# Side-chain swaps in a nanobody against beta-hydroxyacyl-ACP dehydratase

A proline set in a β-strand marked the nanobody's site on beta-hydroxyacyl-ACP dehydratase, an enzyme of fatty acid synthesis. All structures and binding changes described here were predicted computationally, and none was confirmed by measurement.

Target sequence: MEFTIAHDHPCLPGHFPGRPLVPGVVILERVVEAAEAAGAAPGTCWQWPQVKFLQPLLPGQTARIELDRDGRRWRFRVLHDGTPLASGELKAGGT

Starting nanobody: DVQLQESGGGSVQAGGSLTLSCTASGLVSDIVATGWYRQAPGKERELIATIWDDGFTNYKDSVQGRFIITRDNTGDNTKSTVTLQMNRLKPEDTAVYYCNTYRDGPNGQTWGQGTRVTVSS

Numbering is sequential along each chain and follows no antibody scheme. At the start, binder A33, W52 and Y102 surrounded that proline, target P84. CDR2 reached target R75 and R77, while CDR3 ran along target K52 to Q55. Each step was compared with the baseline, the best design up to that point.

## 1. D104->E/N107->Y

D104->E/N107->Y, both in CDR3, was predicted to benefit binding and became the baseline. The longer E104 still lay against target K52 but lost the aspartate's hydrogen bond to the backbone of target F53. Position 107 had no stable contact before or after. Binder Q109 gained packing on target Q55, and binder V32 left target K52. These contacts did not clearly explain the gain.

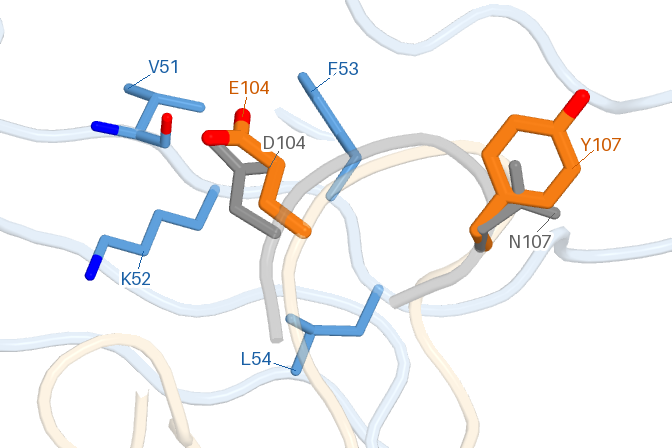
D104->E/N107->Y near target V51 to L54, with old side chains gray, new ones orange and target residues blue. Here and below, any dashes link polar atoms that lie close in one sampled model; the text goes by what most predictions agree on, which may be fewer bonds.

## 2. N58->W

With N58->W in CDR2, the modelled complex was much weaker. The asparagine had only grazed target L79 and G82, and the variant had no reliable pose. The bulky indole may have been hard to accommodate in this version of the interface.

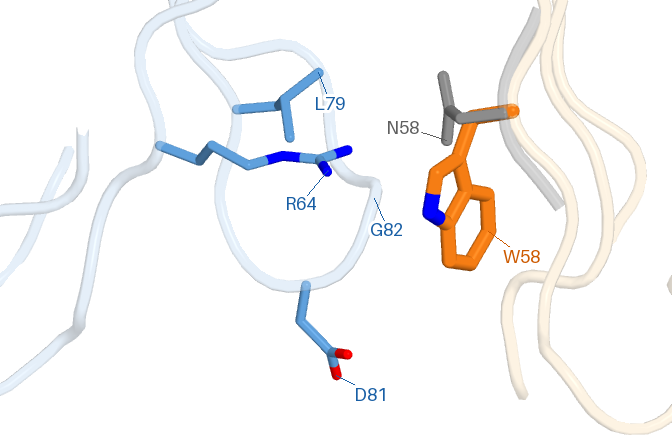
N58->W overlaid on the earlier pose, near target L79, D81 and G82.

## 3. W52->E/D54->Y

According to the model, W52->E/D54->Y in CDR2 greatly diminished binding, leaving its placement uncertain. W52 had covered target R77, L79, P84 and S87. D54, although near the like-charged target D68, had formed salt bridges with target R75 and R77. Losing either the broad aromatic surface or the charge pairing could have been responsible.

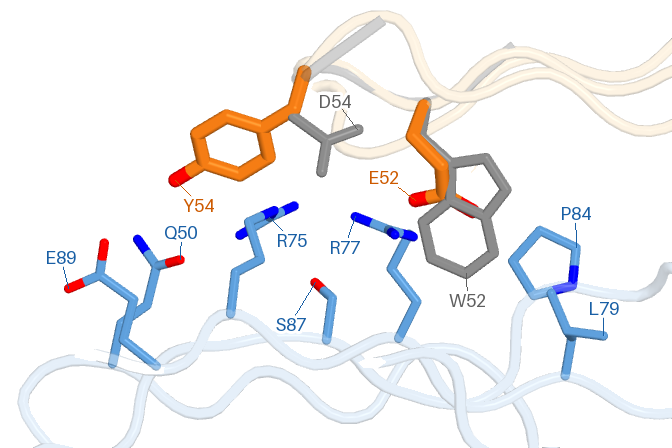
W52->E/D54->Y overlaid on the earlier pose, near target R75, R77, L79 and P84.

## 4. Q109->N

Q109->N in CDR3 was predicted to be strongly detrimental and gave no dependable pose. The glutamine had packed against target Q55 and hydrogen-bonded to it. Asparagine, one methylene shorter, probably could not supply a contact on which this baseline relied.

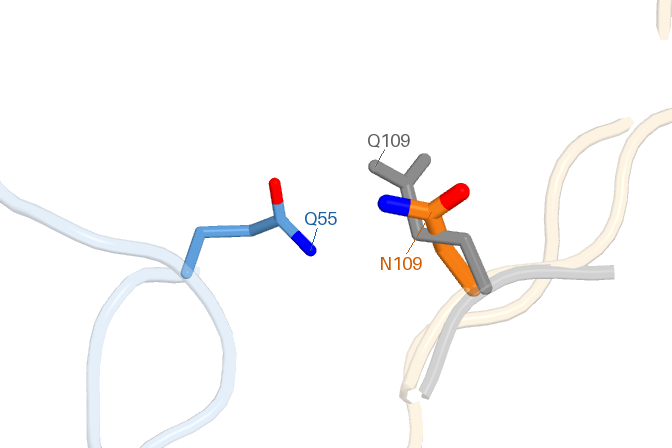
Q109->N beside target Q55.

## 5. P106->F

When P106->F was introduced in CDR3, the computed complex was tighter, and the swap was carried forward. The proline had made no lasting contact, whereas F106 and its neighbor Y107 now made backbone hydrogen bonds to target Q55. Y107 also packed on target L54, framework L47 reached target T83, and binder Q109 released Q55. Removing proline's backbone constraint may have let the loop settle against the target.

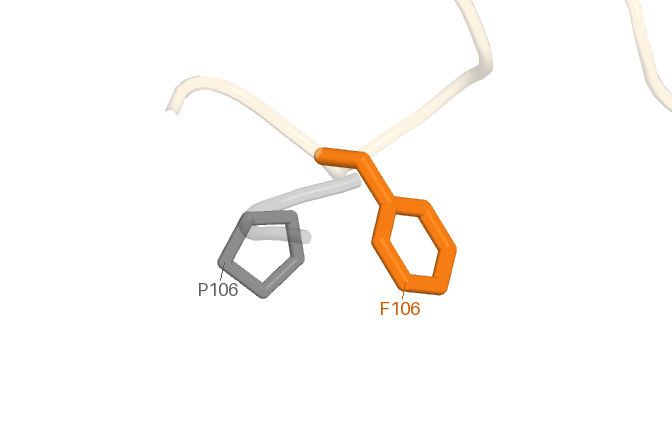
P106->F, with no target residue close enough to be drawn.

## 6. E104->D/Y107->F

The model indicated that E104->D/Y107->F left binding about the same, so the baseline stood. D104 regained the hydrogen bond to the target F53 backbone, and binder V32 and T50 picked up target K52 and P84, respectively. Like the tyrosine, F107 lay against target L54, Q55 and P56 and kept the backbone bond to Q55. The hydroxyl appeared dispensable, and either acid seemed acceptable at 104.

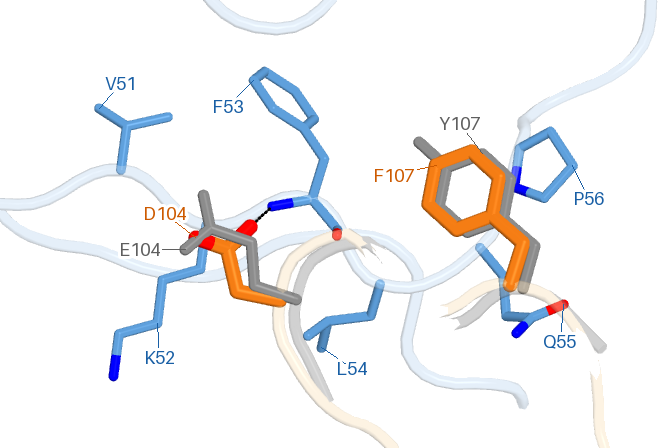
E104->D/Y107->F along target V51 to P56.

## 7. T50->Y/Y107->H

T50->Y/Y107->H was likely very harmful to binding, and no credible pose emerged. In CDR2, T50 had only brushed target G82 and P84, where a tyrosine may not have fitted. Histidine also offered a smaller, more polar ring to target L54 to P56. The two effects could not be separated.

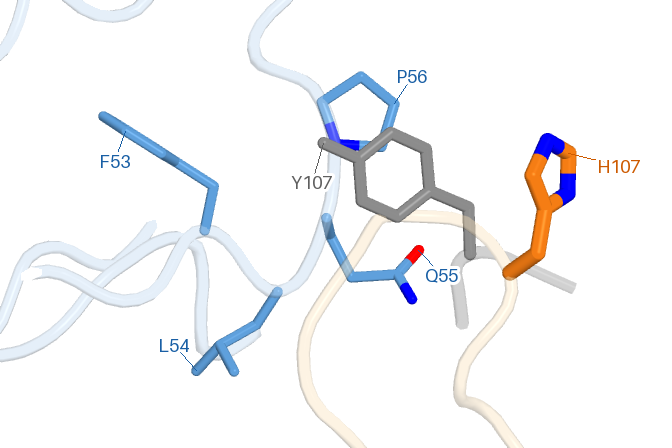
Y107->H overlaid on the earlier pose, near target F53 to P56.

## 8. D53->N/N58->L

With D53->N/N58->L in CDR2, the predicted complex was far weaker and its geometry unresolved. D53 had formed a salt bridge with target R75, which a neutral amide cannot do, while N58 had scarcely reached target G82. The lost charge was a plausible cause, although the leucine may have contributed.

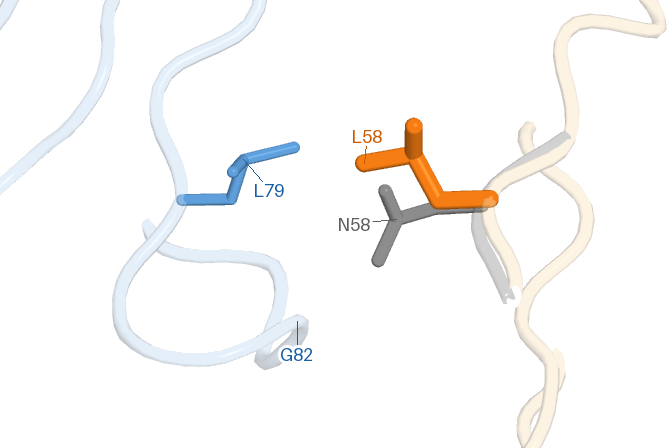
N58->L overlaid on the earlier pose, near target L79 and G82.

## 9. A33->D/D53->K

In the model, A33->D/D53->K sharply reduced binding, with no trustworthy pose. A33 in CDR1 had rested on target P84, a nonpolar ring poorly suited to a carboxylate. Lysine at 53 replaced the salt-bridge partner of target R75 with a like charge. Either swap could have disrupted the interface.

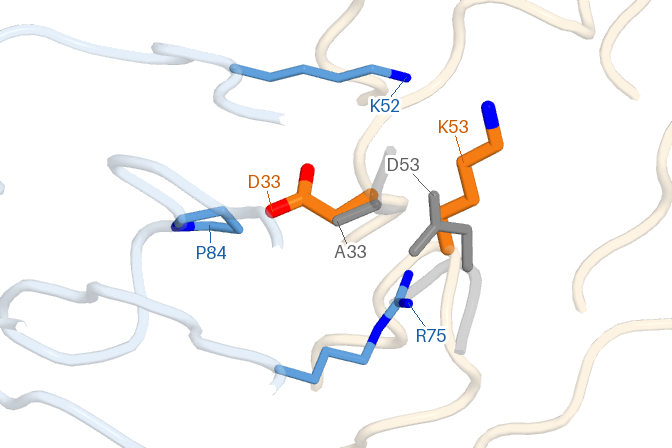
A33->D/D53->K overlaid on the earlier pose, near target K52, R75 and P84.

## 10. A33->L

A33->L alone was expected to be highly unfavorable for binding, and the nanobody could not be placed reliably. Leucine preserved the nonpolar character of the contact with target P84, so size was the likely problem. The space seemed to suit little more than a methyl group.

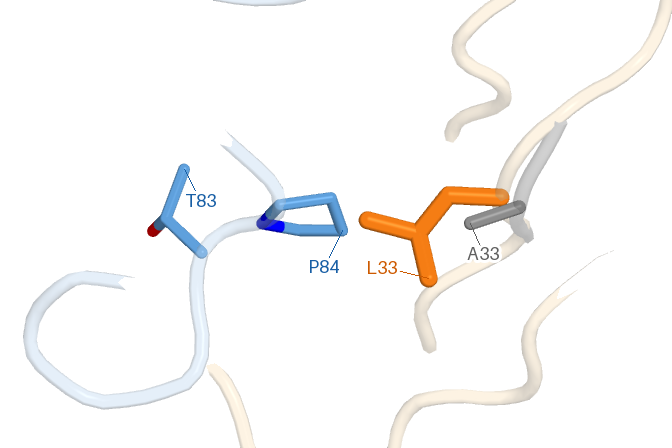
A33->L overlaid on the earlier pose, near target T83 and P84.

## 11. T50->Y/F56->L

When T50->Y/F56->L was introduced in CDR2, the modelled complex was much weaker and lacked a settled pose. F56 had lain against target E66 and R77, and leucine lacks a flat aromatic face to offer an arginine. Tyrosine at 50, near target G82 and P84, had now appeared in both this pair and step 7, making it suspect, but it was never tested alone.

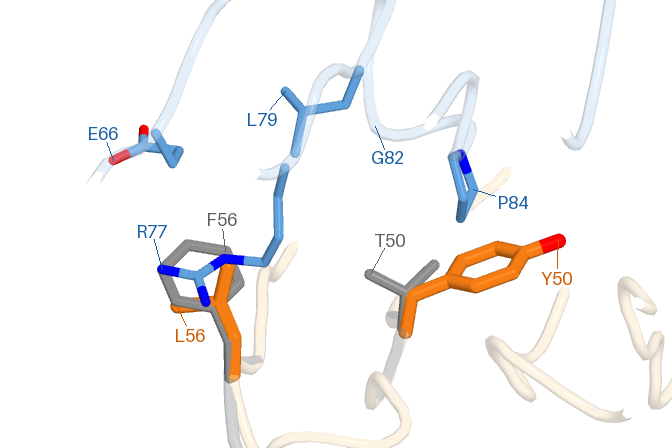
T50->Y/F56->L overlaid on the earlier pose, near target E66, R77, G82 and P84.

## 12. Q109->N

On this baseline, the model suggested that Q109->N had little effect on binding, and it was not retained. Q109 no longer had a stable contact, and N109 only skimmed target Q55. Binder F106 gained packing on target F53, L54 and Q55, while binder Y107 lost packing on L54 and Q55, and binder L47 left target T83. The contrast with step 4 suggested that the glutamine mattered only while it held Q55.

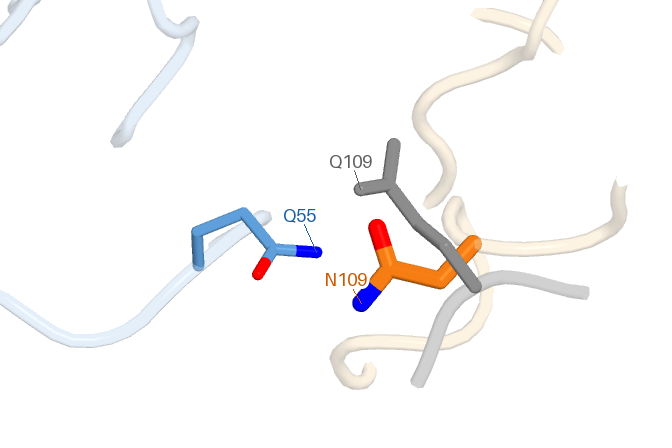
Q109->N near target Q55.

## 13. N58->W/Y107->Q

N58->W/Y107->Q was predicted to favor binding and became the baseline. Where asparagine had hardly met target G82, W58 spread over target L79, D81 and G82. Q107 gave up the tyrosine's packing and backbone bond, but binder F106 gained target F53 and L54, and binder D54 packed on target R77.

The added tryptophan surface may have helped, although neither swap was isolated on this baseline. Given step 2, its value apparently depended on the accompanying CDR3 sequence.

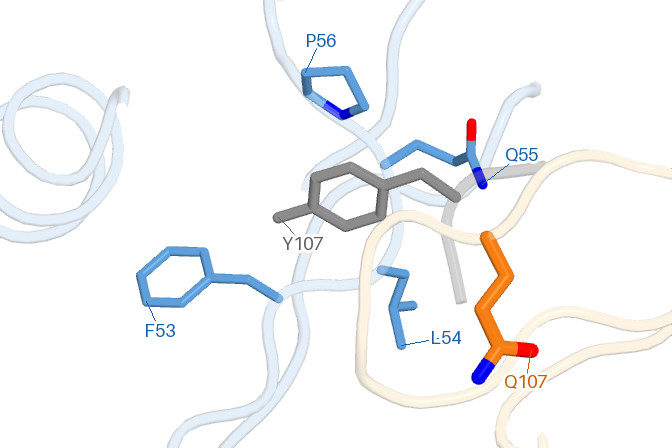
Y107->Q near target F53 to P56.

## 14. F106->T

With F106->T, the computed complex was far weaker, and no convincing pose remained. The phenylalanine had by then covered target F53, L54, Q55 and P56. A small, polar threonine probably could not replace that surface, especially with no ring left at 107.

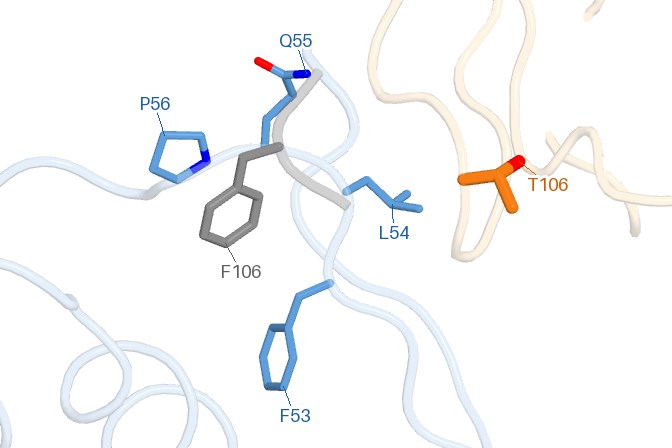
F106->T overlaid on the earlier pose, near target F53 to P56.

## 15. D54->F/R103->D

By the model's account, D54->F/R103->D severely diminished binding and left the pose undefined. Phenylalanine removed the charge that had paired with target R75 and R77, while R103 in CDR3 had only lightly touched target F53 and L54. As in step 3, the lost salt bridges were a plausible cause, but the charge reversal at 103 could not be excluded.

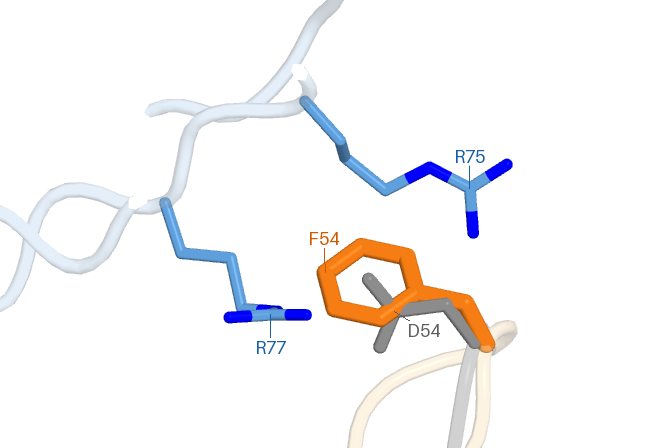
D54->F overlaid on the earlier pose, near target R75 and R77.

## 16. A33->L/Y102->S

A33->L/Y102->S was likely very detrimental to binding and yielded no reliable pose. Both original residues had contacted target P84, and Y102 in CDR3 had also covered target Q55 and T83. Serine removed that ring, but A33->L had been damaging alone, so the cost of losing the tyrosine remained unknown.

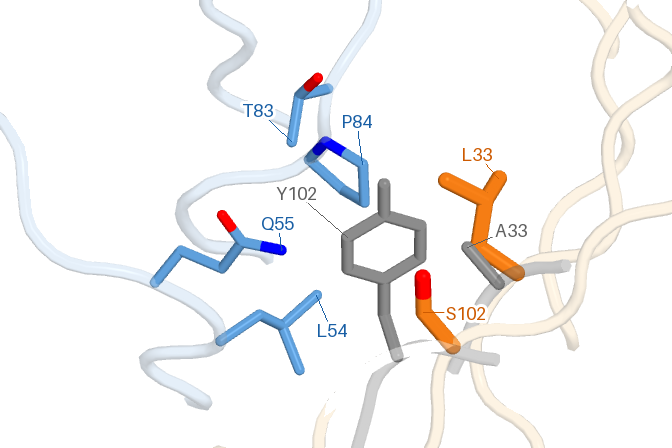
A33->L/Y102->S near target L54, Q55, T83 and P84.

## Final design and target preferences

The best design came from step 13 and carried N58->W/D104->E/P106->F/N107->Q relative to the start. It was predicted to bind far better, with a confidently modelled interface.

Final nanobody: DVQLQESGGGSVQAGGSLTLSCTASGLVSDIVATGWYRQAPGKERELIATIWDDGFTWYKDSVQGRFIITRDNTGDNTKSTVTLQMNRLKPEDTAVYYCNTYREGFQGQTWGQGTRVTVSS

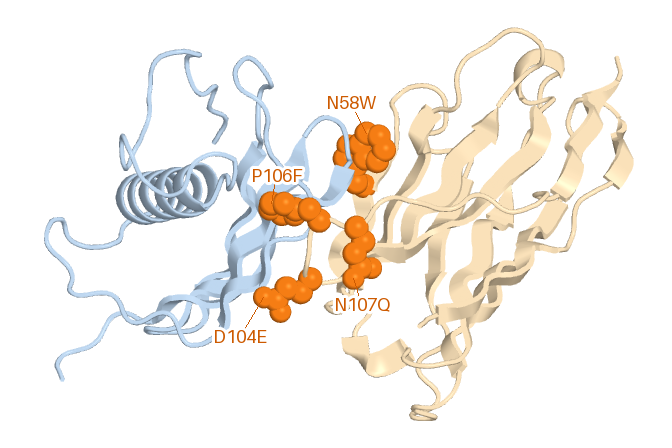
The final complex, with the target pale blue, the binder pale orange and side chains that differ from the start as orange spheres.

The predictions favored a small residue at binder 33 against target P84, flanked by binder W52 and Y102. They favored acids at binder 53 and 54 facing target R75 and R77, with aromatic F56 alongside. The evidence for these positions, apart from 33, came only from contacts and paired swaps.

Along target K52 to P56, the preferred binder had either acid at 104, a backbone hydrogen bond from G105 to target F53, and a phenylalanine at 106. Tryptophan at binder 58 suited target L79, D81 and G82 only with the later CDR3.

The predictions argued against bulk at binder 33, a small polar residue at 106, and shortening Q109 while it engaged target Q55. Less certainly, they disfavored tyrosine at binder 50 and removal of the CDR2 acids or aromatic rings.